# Side-chain replacements in a minibinder against a Rhodococcus VOC family protein

The target was a VOC family protein from Rhodococcus, possibly a single domain of it. The site comprised a helix and its neighbouring loops and strands, which a 76-residue minibinder faced mainly with its first and third helices.

Target sequence: MKPSRVNAVVAVVDVDVDVAWYTTFFGRPADRHLPDLAEWRITGDVALQLVLDPYGAGSSMVALEVDGMVGVLADLEHHDIIPETIIDGTATITDPAGNRVRITALNP

Starting binder: MLEKIKEAFFGKTERLDLSEKQKEVLKERIQKMHEEMPEKFIEAAKTSEQALINVYLEFRKIFEKELEKVKKELPQ

Modelled complex:
Amino acid sequence: MKPSRVNAVVAVVDVDVDVAWYTTFFGRPADRHLPDLAEWRITGDVALQLVLDPYGAGSSMVALEVDGMVGVLADLEHHDIIPETIIDGTATITDPAGNRVRITALNP
Amino acid sequence: MLEKIKEAFFGKTERLDLSEKQKEVLKERIQKMHEEMPEKFIEAAKTSEQALINVYLEFRKIFEKELEKVKKELPQ
Repeated sequence: MKPSRVNAVVAVVDVDVDVAWYTTFFGRPADRHLPDLAEWRITGDVALQLVLDPYGAGSSMVALEVDGMVGVLADLEHHDIIPETIIDGTATITDPAGNRVRITALNP
Repeated sequence: MLEKIKEAFFGKTERLDLSEKQKEVLKERIQKMHEEMPEKFIEAAKTSEQALINVYLEFRKIFEKELEKVKKELPQ
């Protein structure tokens, strides 16, 4: 088994609500936006996808490593995205569907 | 970095349900904090990313305290 790409799949209740939130979170529009799916491409081989799945909504977790963590935290604060916790250099944020997004410094 | 943090909390102040006088006083206190903290950020930057995060968290805690003081001292 030799996959060429991998996606982080995040289950949501309302794609449009979460698209608005993740557009603010990433600071750019989705690369794909369909009625039941939205996608931000992180690299050529990795994407984050929102998928309409009310059954699974709130159970997903994605871990992101970022460069310039304080700058990221300030940008999020500016847009009223406040982490629930910031512990040991890890910020944990909840999206509108209740899923968890963790952010850590790429090179602590 | 310090300018970006100040602008974030200025923006936050404008979005809060506060009187214009409350917003004016809170922004003045944020500006004072921004002027008094550069040494902490410089030293933290020489140390680690975690040290920078801790200085940011201190700034946010002080902002929250100043917000509560403004609400208490200058009720709407």

The target helix presented a hydrophobic stretch (M69, V70, L73, A74), followed by charged and polar residues (D75, E77, H78, H79) leading to D80. Below, residues numbered 68 or higher belong to the target, and lower numbers to the binder.

All structures, and every gain or loss described here, were computed rather than measured. Each trial modified the best design so far, called the reference, and was compared with it.

## 1. F9I/R60N

The pair F9I/R60N was predicted to be severely damaging. In the starting design, F9 lay against target E77, and R60 formed a salt bridge with the same glutamate. The variant could not be placed reliably on the target. Asparagine is short and uncharged, so loss of the bridge was a plausible cause, although its effect could not be separated from that of F9I.

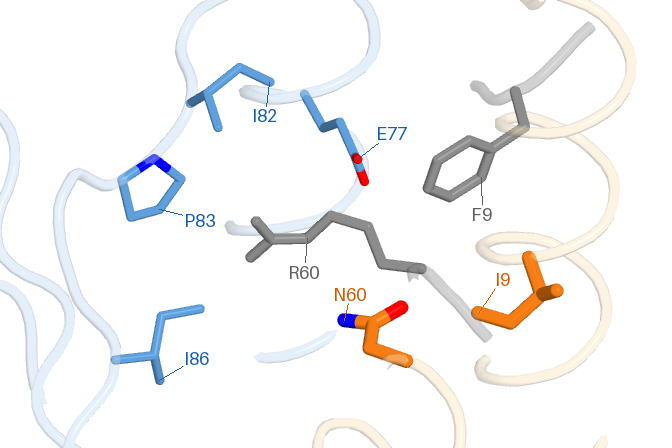
Close-up of F9I/R60N with target E77, I82, P83 and I86, showing old side chains in gray, new ones in orange and target residues in blue. Each close-up shows one of several predicted models, with close polar atoms joined by dashes; some don't hold up in repeat predictions, and the text doesn't count them.

## 2. I5K

I5K was predicted to be damaging. I5, in the first helix, had rested on target V70, whereas the lysine variant had no dependable binding mode. A charged side chain was probably a poor partner for this hydrophobic spot.

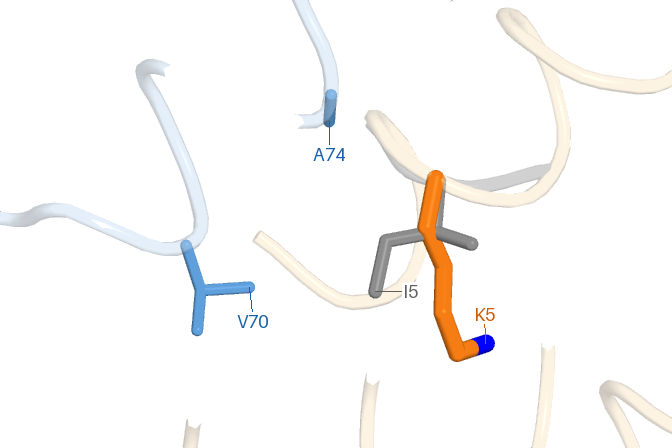
I5K with target V70 and A74.

## 3. K12R/Y56F

Together, K12R/Y56F were predicted to be advantageous, and the variant became the reference. K12 had formed salt bridges with target E77 and D80; arginine kept the first and added packing against E77 and I82. In the third helix, phenylalanine gave up the tyrosine's hydrogen bonds to E77 and the L73 backbone, along with its V70 contact, and lay across L73, A74 and E77. Nearby, binder I53 reached L73. Closer nonpolar packing may have outweighed the lost hydrogen bonds, but neither replacement was tested alone.

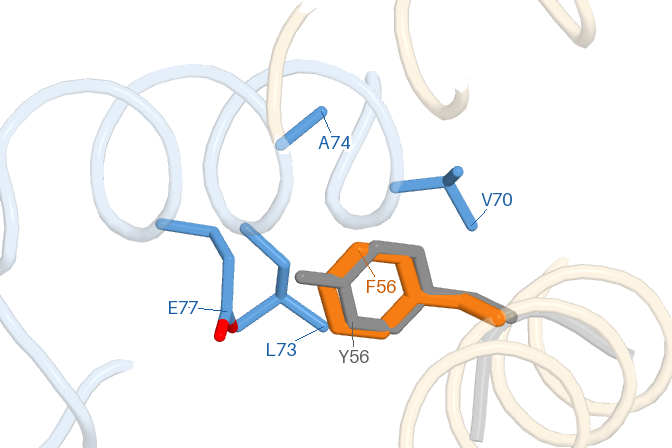
Y56F with target V70, L73, A74 and E77.

## 4. R12Y/E49Q

A severely damaging effect was predicted for R12Y/E49Q, and no reliable complex emerged. Tyrosine removed the positive charge that had paired with target E77. E49 had hydrogen-bonded to the backbone of M69 and V70 at the start of the target helix, where exposed amide groups generally suit a carboxylate better than a neutral glutamine. Either loss could have been responsible.

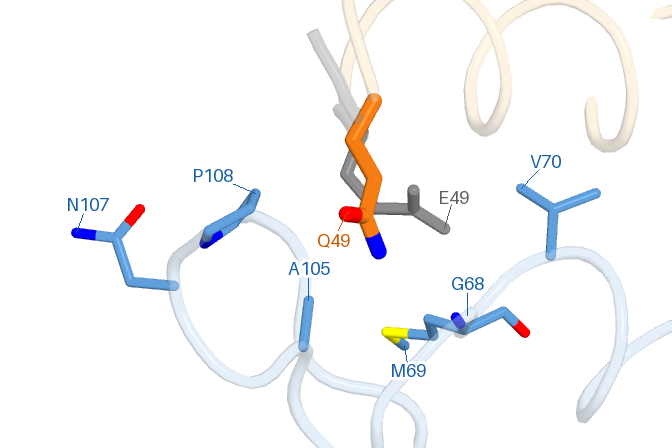
E49Q with target G68, M69, V70, A105, N107 and P108.

## 5. F9S/R15T

F9S/R15T was predicted to be damaging. Serine only grazed target E77, which the phenylalanine ring had covered. Threonine made only faint contact with H78 and D80, where R15 had supplied a hydrogen bond to the H78 backbone and a salt bridge to D80. Binder R12 shifted its contacts toward H78 and D80 and lost its bridge to E77. Weaker engagement of E77 was one possible explanation.

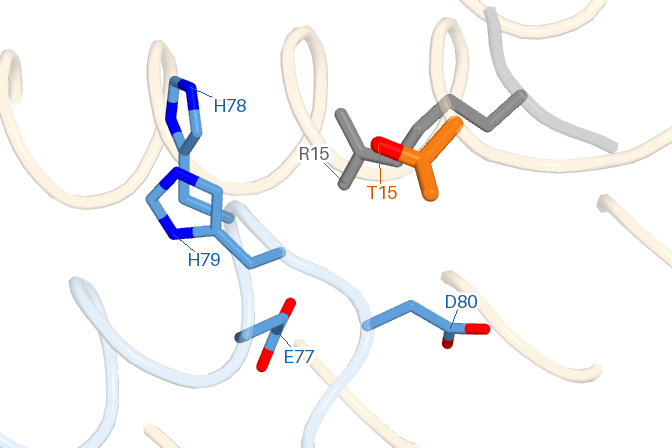
R15T with target E77, H78, H79 and D80.

## 6. L52A

Shortening a third-helix side chain with L52A was predicted to be damaging. Both leucine and alanine touched target V70, so the contacts offered no clear explanation. The smaller residue may have filled the space less completely.

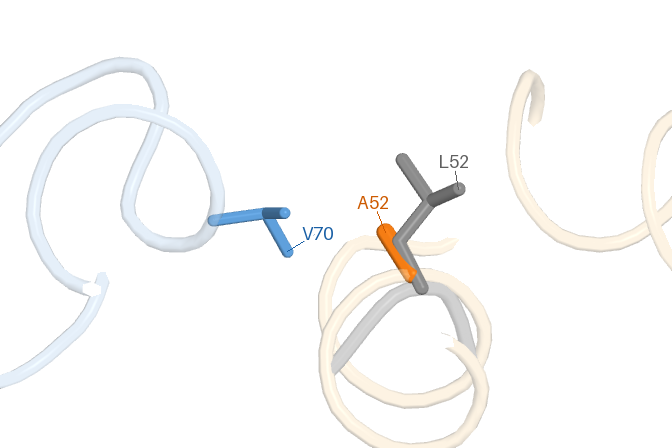
L52A with target V70.

## 7. M1S

At the binder's N-terminus, M1S was predicted to be damaging. Methionine had lain against target V70 and G71, while serine made no lasting contact. Further along, binder E7 lost its hydrogen bond with H78, and R15 its salt bridge with D80. The long nonpolar side chain may have helped to seat the first helix.

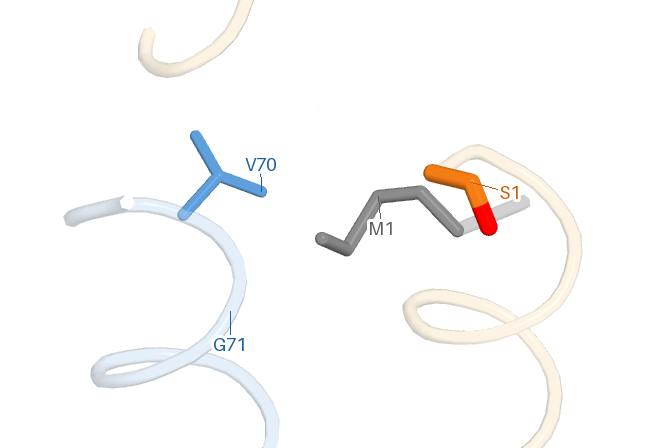
M1S with target V70 and G71.

## 8. R60E

The charge reversal R60E was predicted to be severely damaging, leaving the binder without a well-defined position. It exchanged the salt-bridge partner of target E77 for another carboxylate. As a single replacement, it showed that position 60 mattered in itself, probably through charge complementarity.

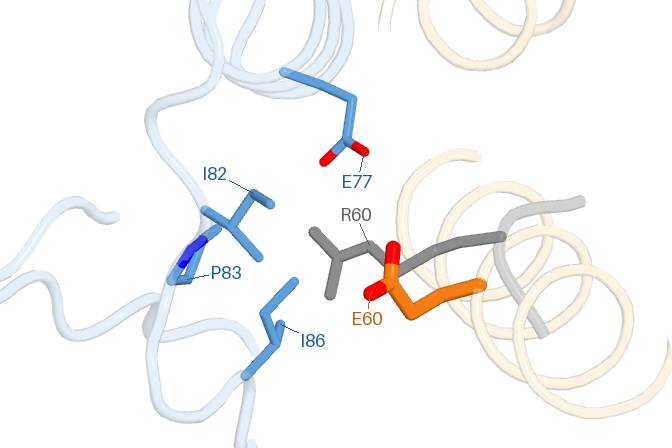
R60E with target E77, I82, P83 and I86.

## 9. F9L/L57R

For F9L/L57R, the predicted effect was severely damaging. F9 had covered target E77, and L57 had met I86 on a target strand; the variant gave no trustworthy model of the complex. A charge beside I86 or the missing aromatic ring could each have accounted for this.

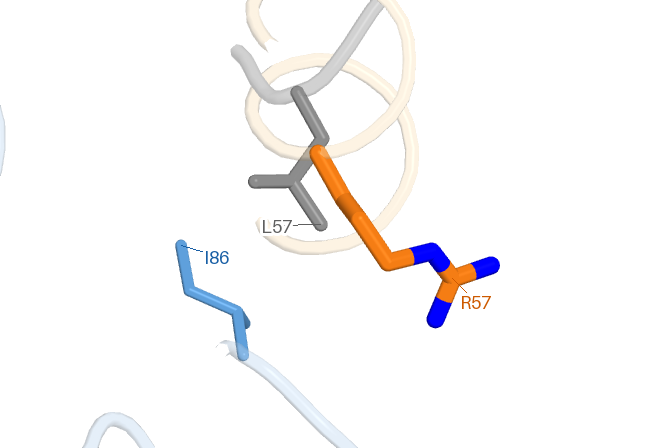
L57R with target I86.

## 10. R12Y/Q50R

R12Y/Q50R was predicted to be severely damaging, with no convincing placement on the target. The reference had used R12 to contact target E77 and I82, and Q50 to hydrogen-bond to the G89 backbone. R12Y had also featured in trial 4, which cast suspicion on it without isolating its effect.

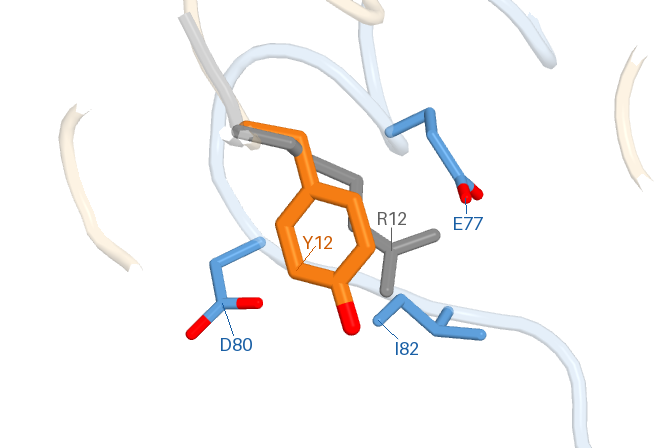
R12Y with target E77, D80 and I82.

## 11. I5F/F9M

Two first-helix replacements, I5F/F9M, were predicted to be severely damaging. In the reference, I5 only brushed target V70 and A74, while F9 lay against E77. The variant's orientation was unresolved. Both positions remained hydrophobic, suggesting that side-chain shape mattered at one or both.

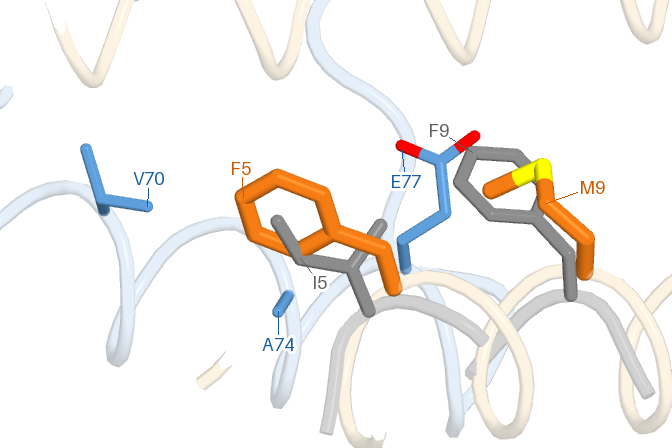
I5F/F9M with target V70, A74 and E77.

## 12. L57A/R60E

The combination L57A/R60E was predicted to be severely damaging and yielded no credible complex. It shortened the leucine facing target I86 and reversed the charge facing E77. Because R60E alone had a similar outcome, the trial revealed little about L57A.

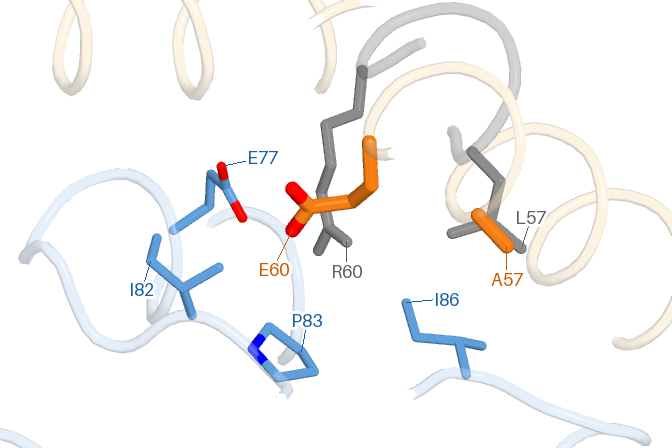
L57A/R60E with target E77, I82, P83 and I86.

## 13. K4Y

K4Y was predicted to be advantageous and was carried into the reference. Lysine had touched target A74 and formed a salt bridge with D75. Tyrosine spread over G71, A74 and D75 and hydrogen-bonded to D75. The small glycine and alanine probably left a flat surface suited to a ring, while the hydroxyl preserved a polar link. Elsewhere, the salt bridge with D80 passed from binder R15 to R12.

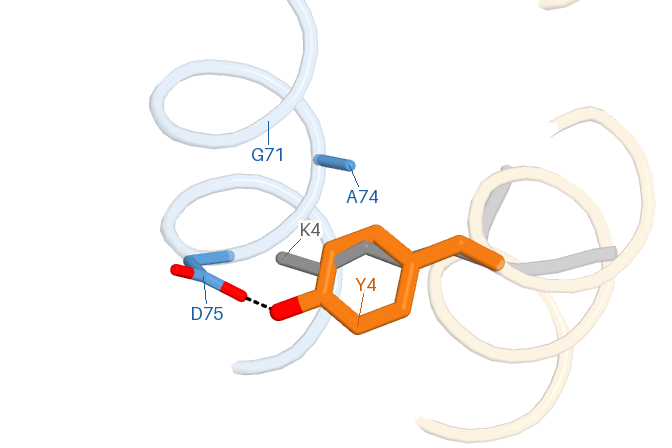
K4Y with target G71, A74 and D75.

## 14. Q50L

The prediction for Q50L was advantageous, making this variant the new reference. Glutamine's hydrogen bond to the backbone of target G89 gave way to leucine packing against D88 in the same loop. Binder E49 and L52 also gained contact with G68 and V70, respectively. The hydrogen bond was evidently dispensable, and the benefit may have come from a closer fit of the third helix.

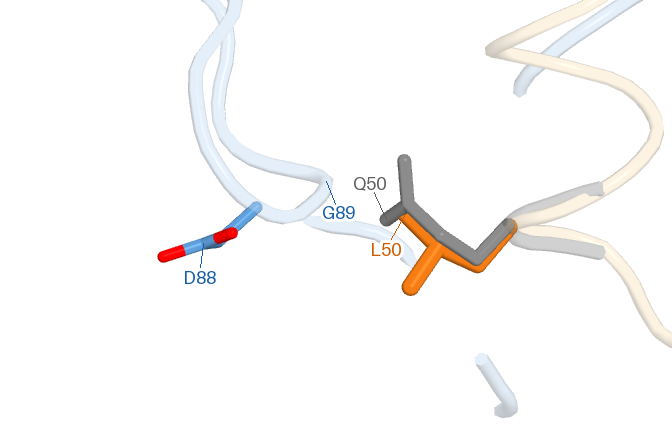
Q50L with target D88 and G89.

## 15. R60Y

R60Y was predicted to be damaging. Tyrosine lay against target I82 but gave up the salt bridge with E77, and binder Y4 shifted its contacts from G71 toward H78. The effect was milder than that of R60E, consistent with a preference for positive over neutral, and neutral over negative, although the side chains also differed in shape.

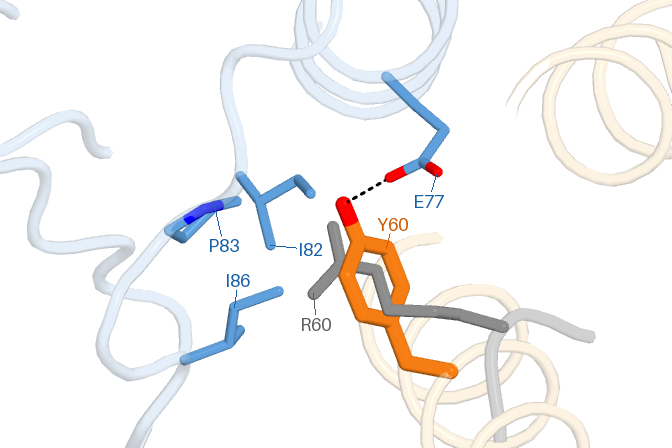
R60Y with target E77, I82, P83 and I86.

## 16. I5Y/A8S

I5Y/A8S was predicted to be severely damaging. Tyrosine reached target A74, whereas isoleucine had only skimmed V70. A8 had sat against A74 and H78, but serine made just marginal contact with E77 and H78. Binder Y4 lost its packing against G71 and A74, and F9 against E77. Extra bulk at position 5 or polarity at position 8 may have unsettled the first helix.

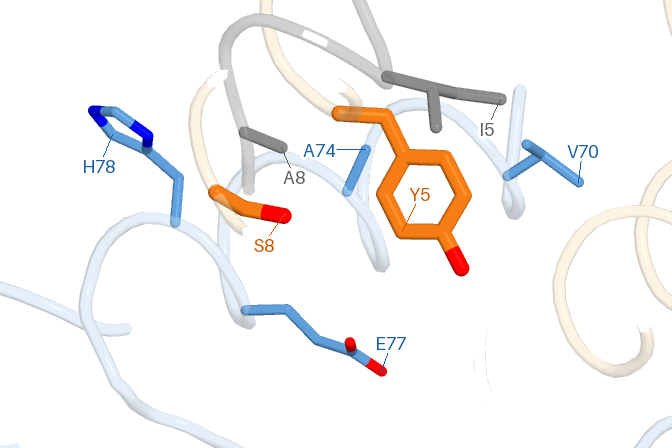
I5Y/A8S with target V70, A74, E77 and H78.

## 17. R15Q/P38K

Jointly, R15Q/P38K were predicted to be advantageous, and both entered the reference. Glutamine kept contact with target H79 but dropped the arginine's hydrogen bonds to H79 and the H78 backbone, as well as its D80 contact. Position 38, in the second helix, had no persistent target contact before or after. Binder E64 no longer lay near the like-charged E77. Reduced repulsion, or a more regular helix without proline, might have helped, but the contacts did not identify the cause.

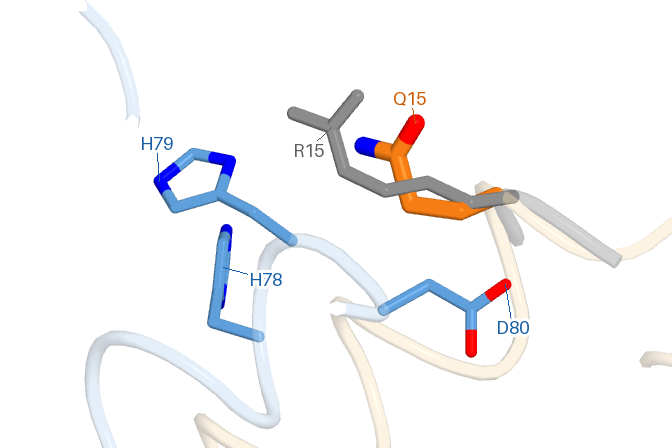
R15Q with target H78, H79 and D80.

## 18. E49R

On its own, E49R was predicted to be severely damaging. Glutamate had fitted against target G68, M69 and P108 and hydrogen-bonded to the backbone of M69 and V70. Arginine retained only the P108 contact, and binder Y4 lost its hold on G71 and D75. This supported the inference that the start of the target helix favored a hydrogen-bond acceptor, particularly a negatively charged one.

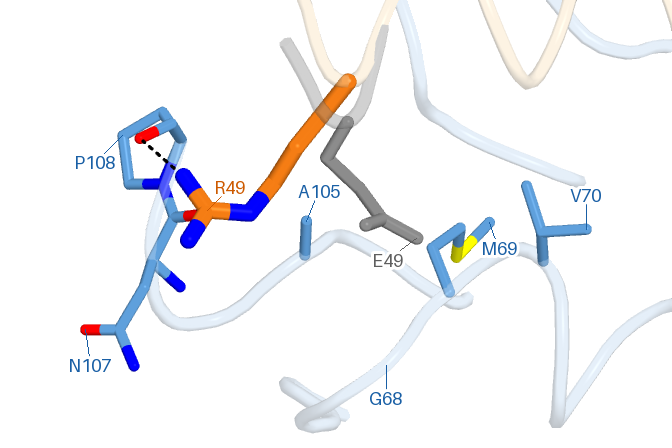
E49R with target G68, M69, V70, A105, N107 and P108.

## 19. R12H/S48M

R12H/S48M was predicted to be severely damaging, and the binder's position became uncertain. R12 had bridged target E77 and D80 and touched I82, whereas S48, in a loop, had only slight contact with P108. Histidine is shorter and mostly uncharged, making it the likelier cause, though added bulk at position 48 could not be excluded.

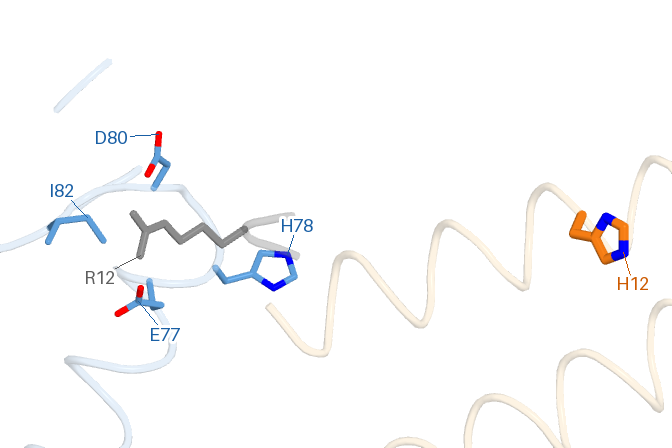
R12H, with the variant laid onto the earlier design's pose, alongside target E77, H78, D80 and I82.

## Final design and preferences of the target

The best design came from trial 17 and carried K4Y/K12R/R15Q/P38K/Q50L/Y56F. It was predicted to be a large improvement on the start, with a confidently modelled interface.

Final binder: MLEYIKEAFFGRTEQLDLSEKQKEVLKERIQKMHEEMKEKFIEAAKTSELALINVFLEFRKIFEKELEKVKKELPQ

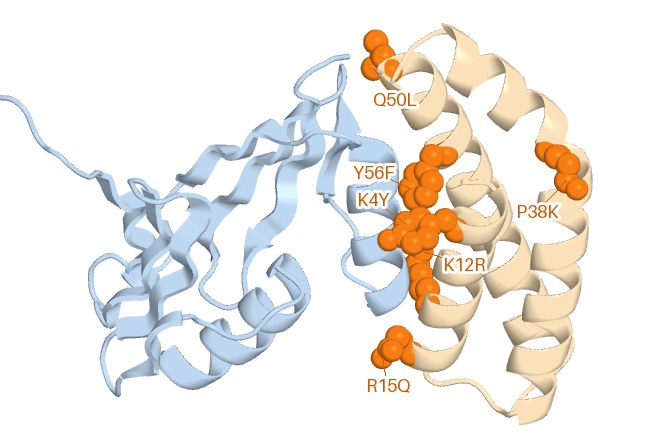
The whole final complex, with the target in pale blue, the binder in pale orange and side chains that differ from the start as orange spheres.

The predictions favored charged anchors toward both ends of the target helix. At its start, binder E49 accepted backbone hydrogen bonds from M69 and V70. At the other end, R60 paired with E77, and R12 with E77 and D80. Evidence was firmest for positions 49 and 60, which were tested singly.

Between and beside these anchors, the models favored nonpolar packing: L52, I53 and F56 over the target's M69, V70, L73 and A74, with L57 against I86 and L50 against D88. Along the first helix, they favored tyrosine at position 4, covering G71 and A74 while hydrogen-bonding to D75, and a neutral glutamine sufficed at position 15. F9 against E77 and the small A8 appeared worth keeping, although both were changed only in pairs.

The predictions argued against a positive charge at position 5 or 49, against removing the positive charge at 60 and probably at 12, and against shortening M1 or L52. Aromatic bulk at position 5 also appeared unfavorable, though only in combination with other replacements.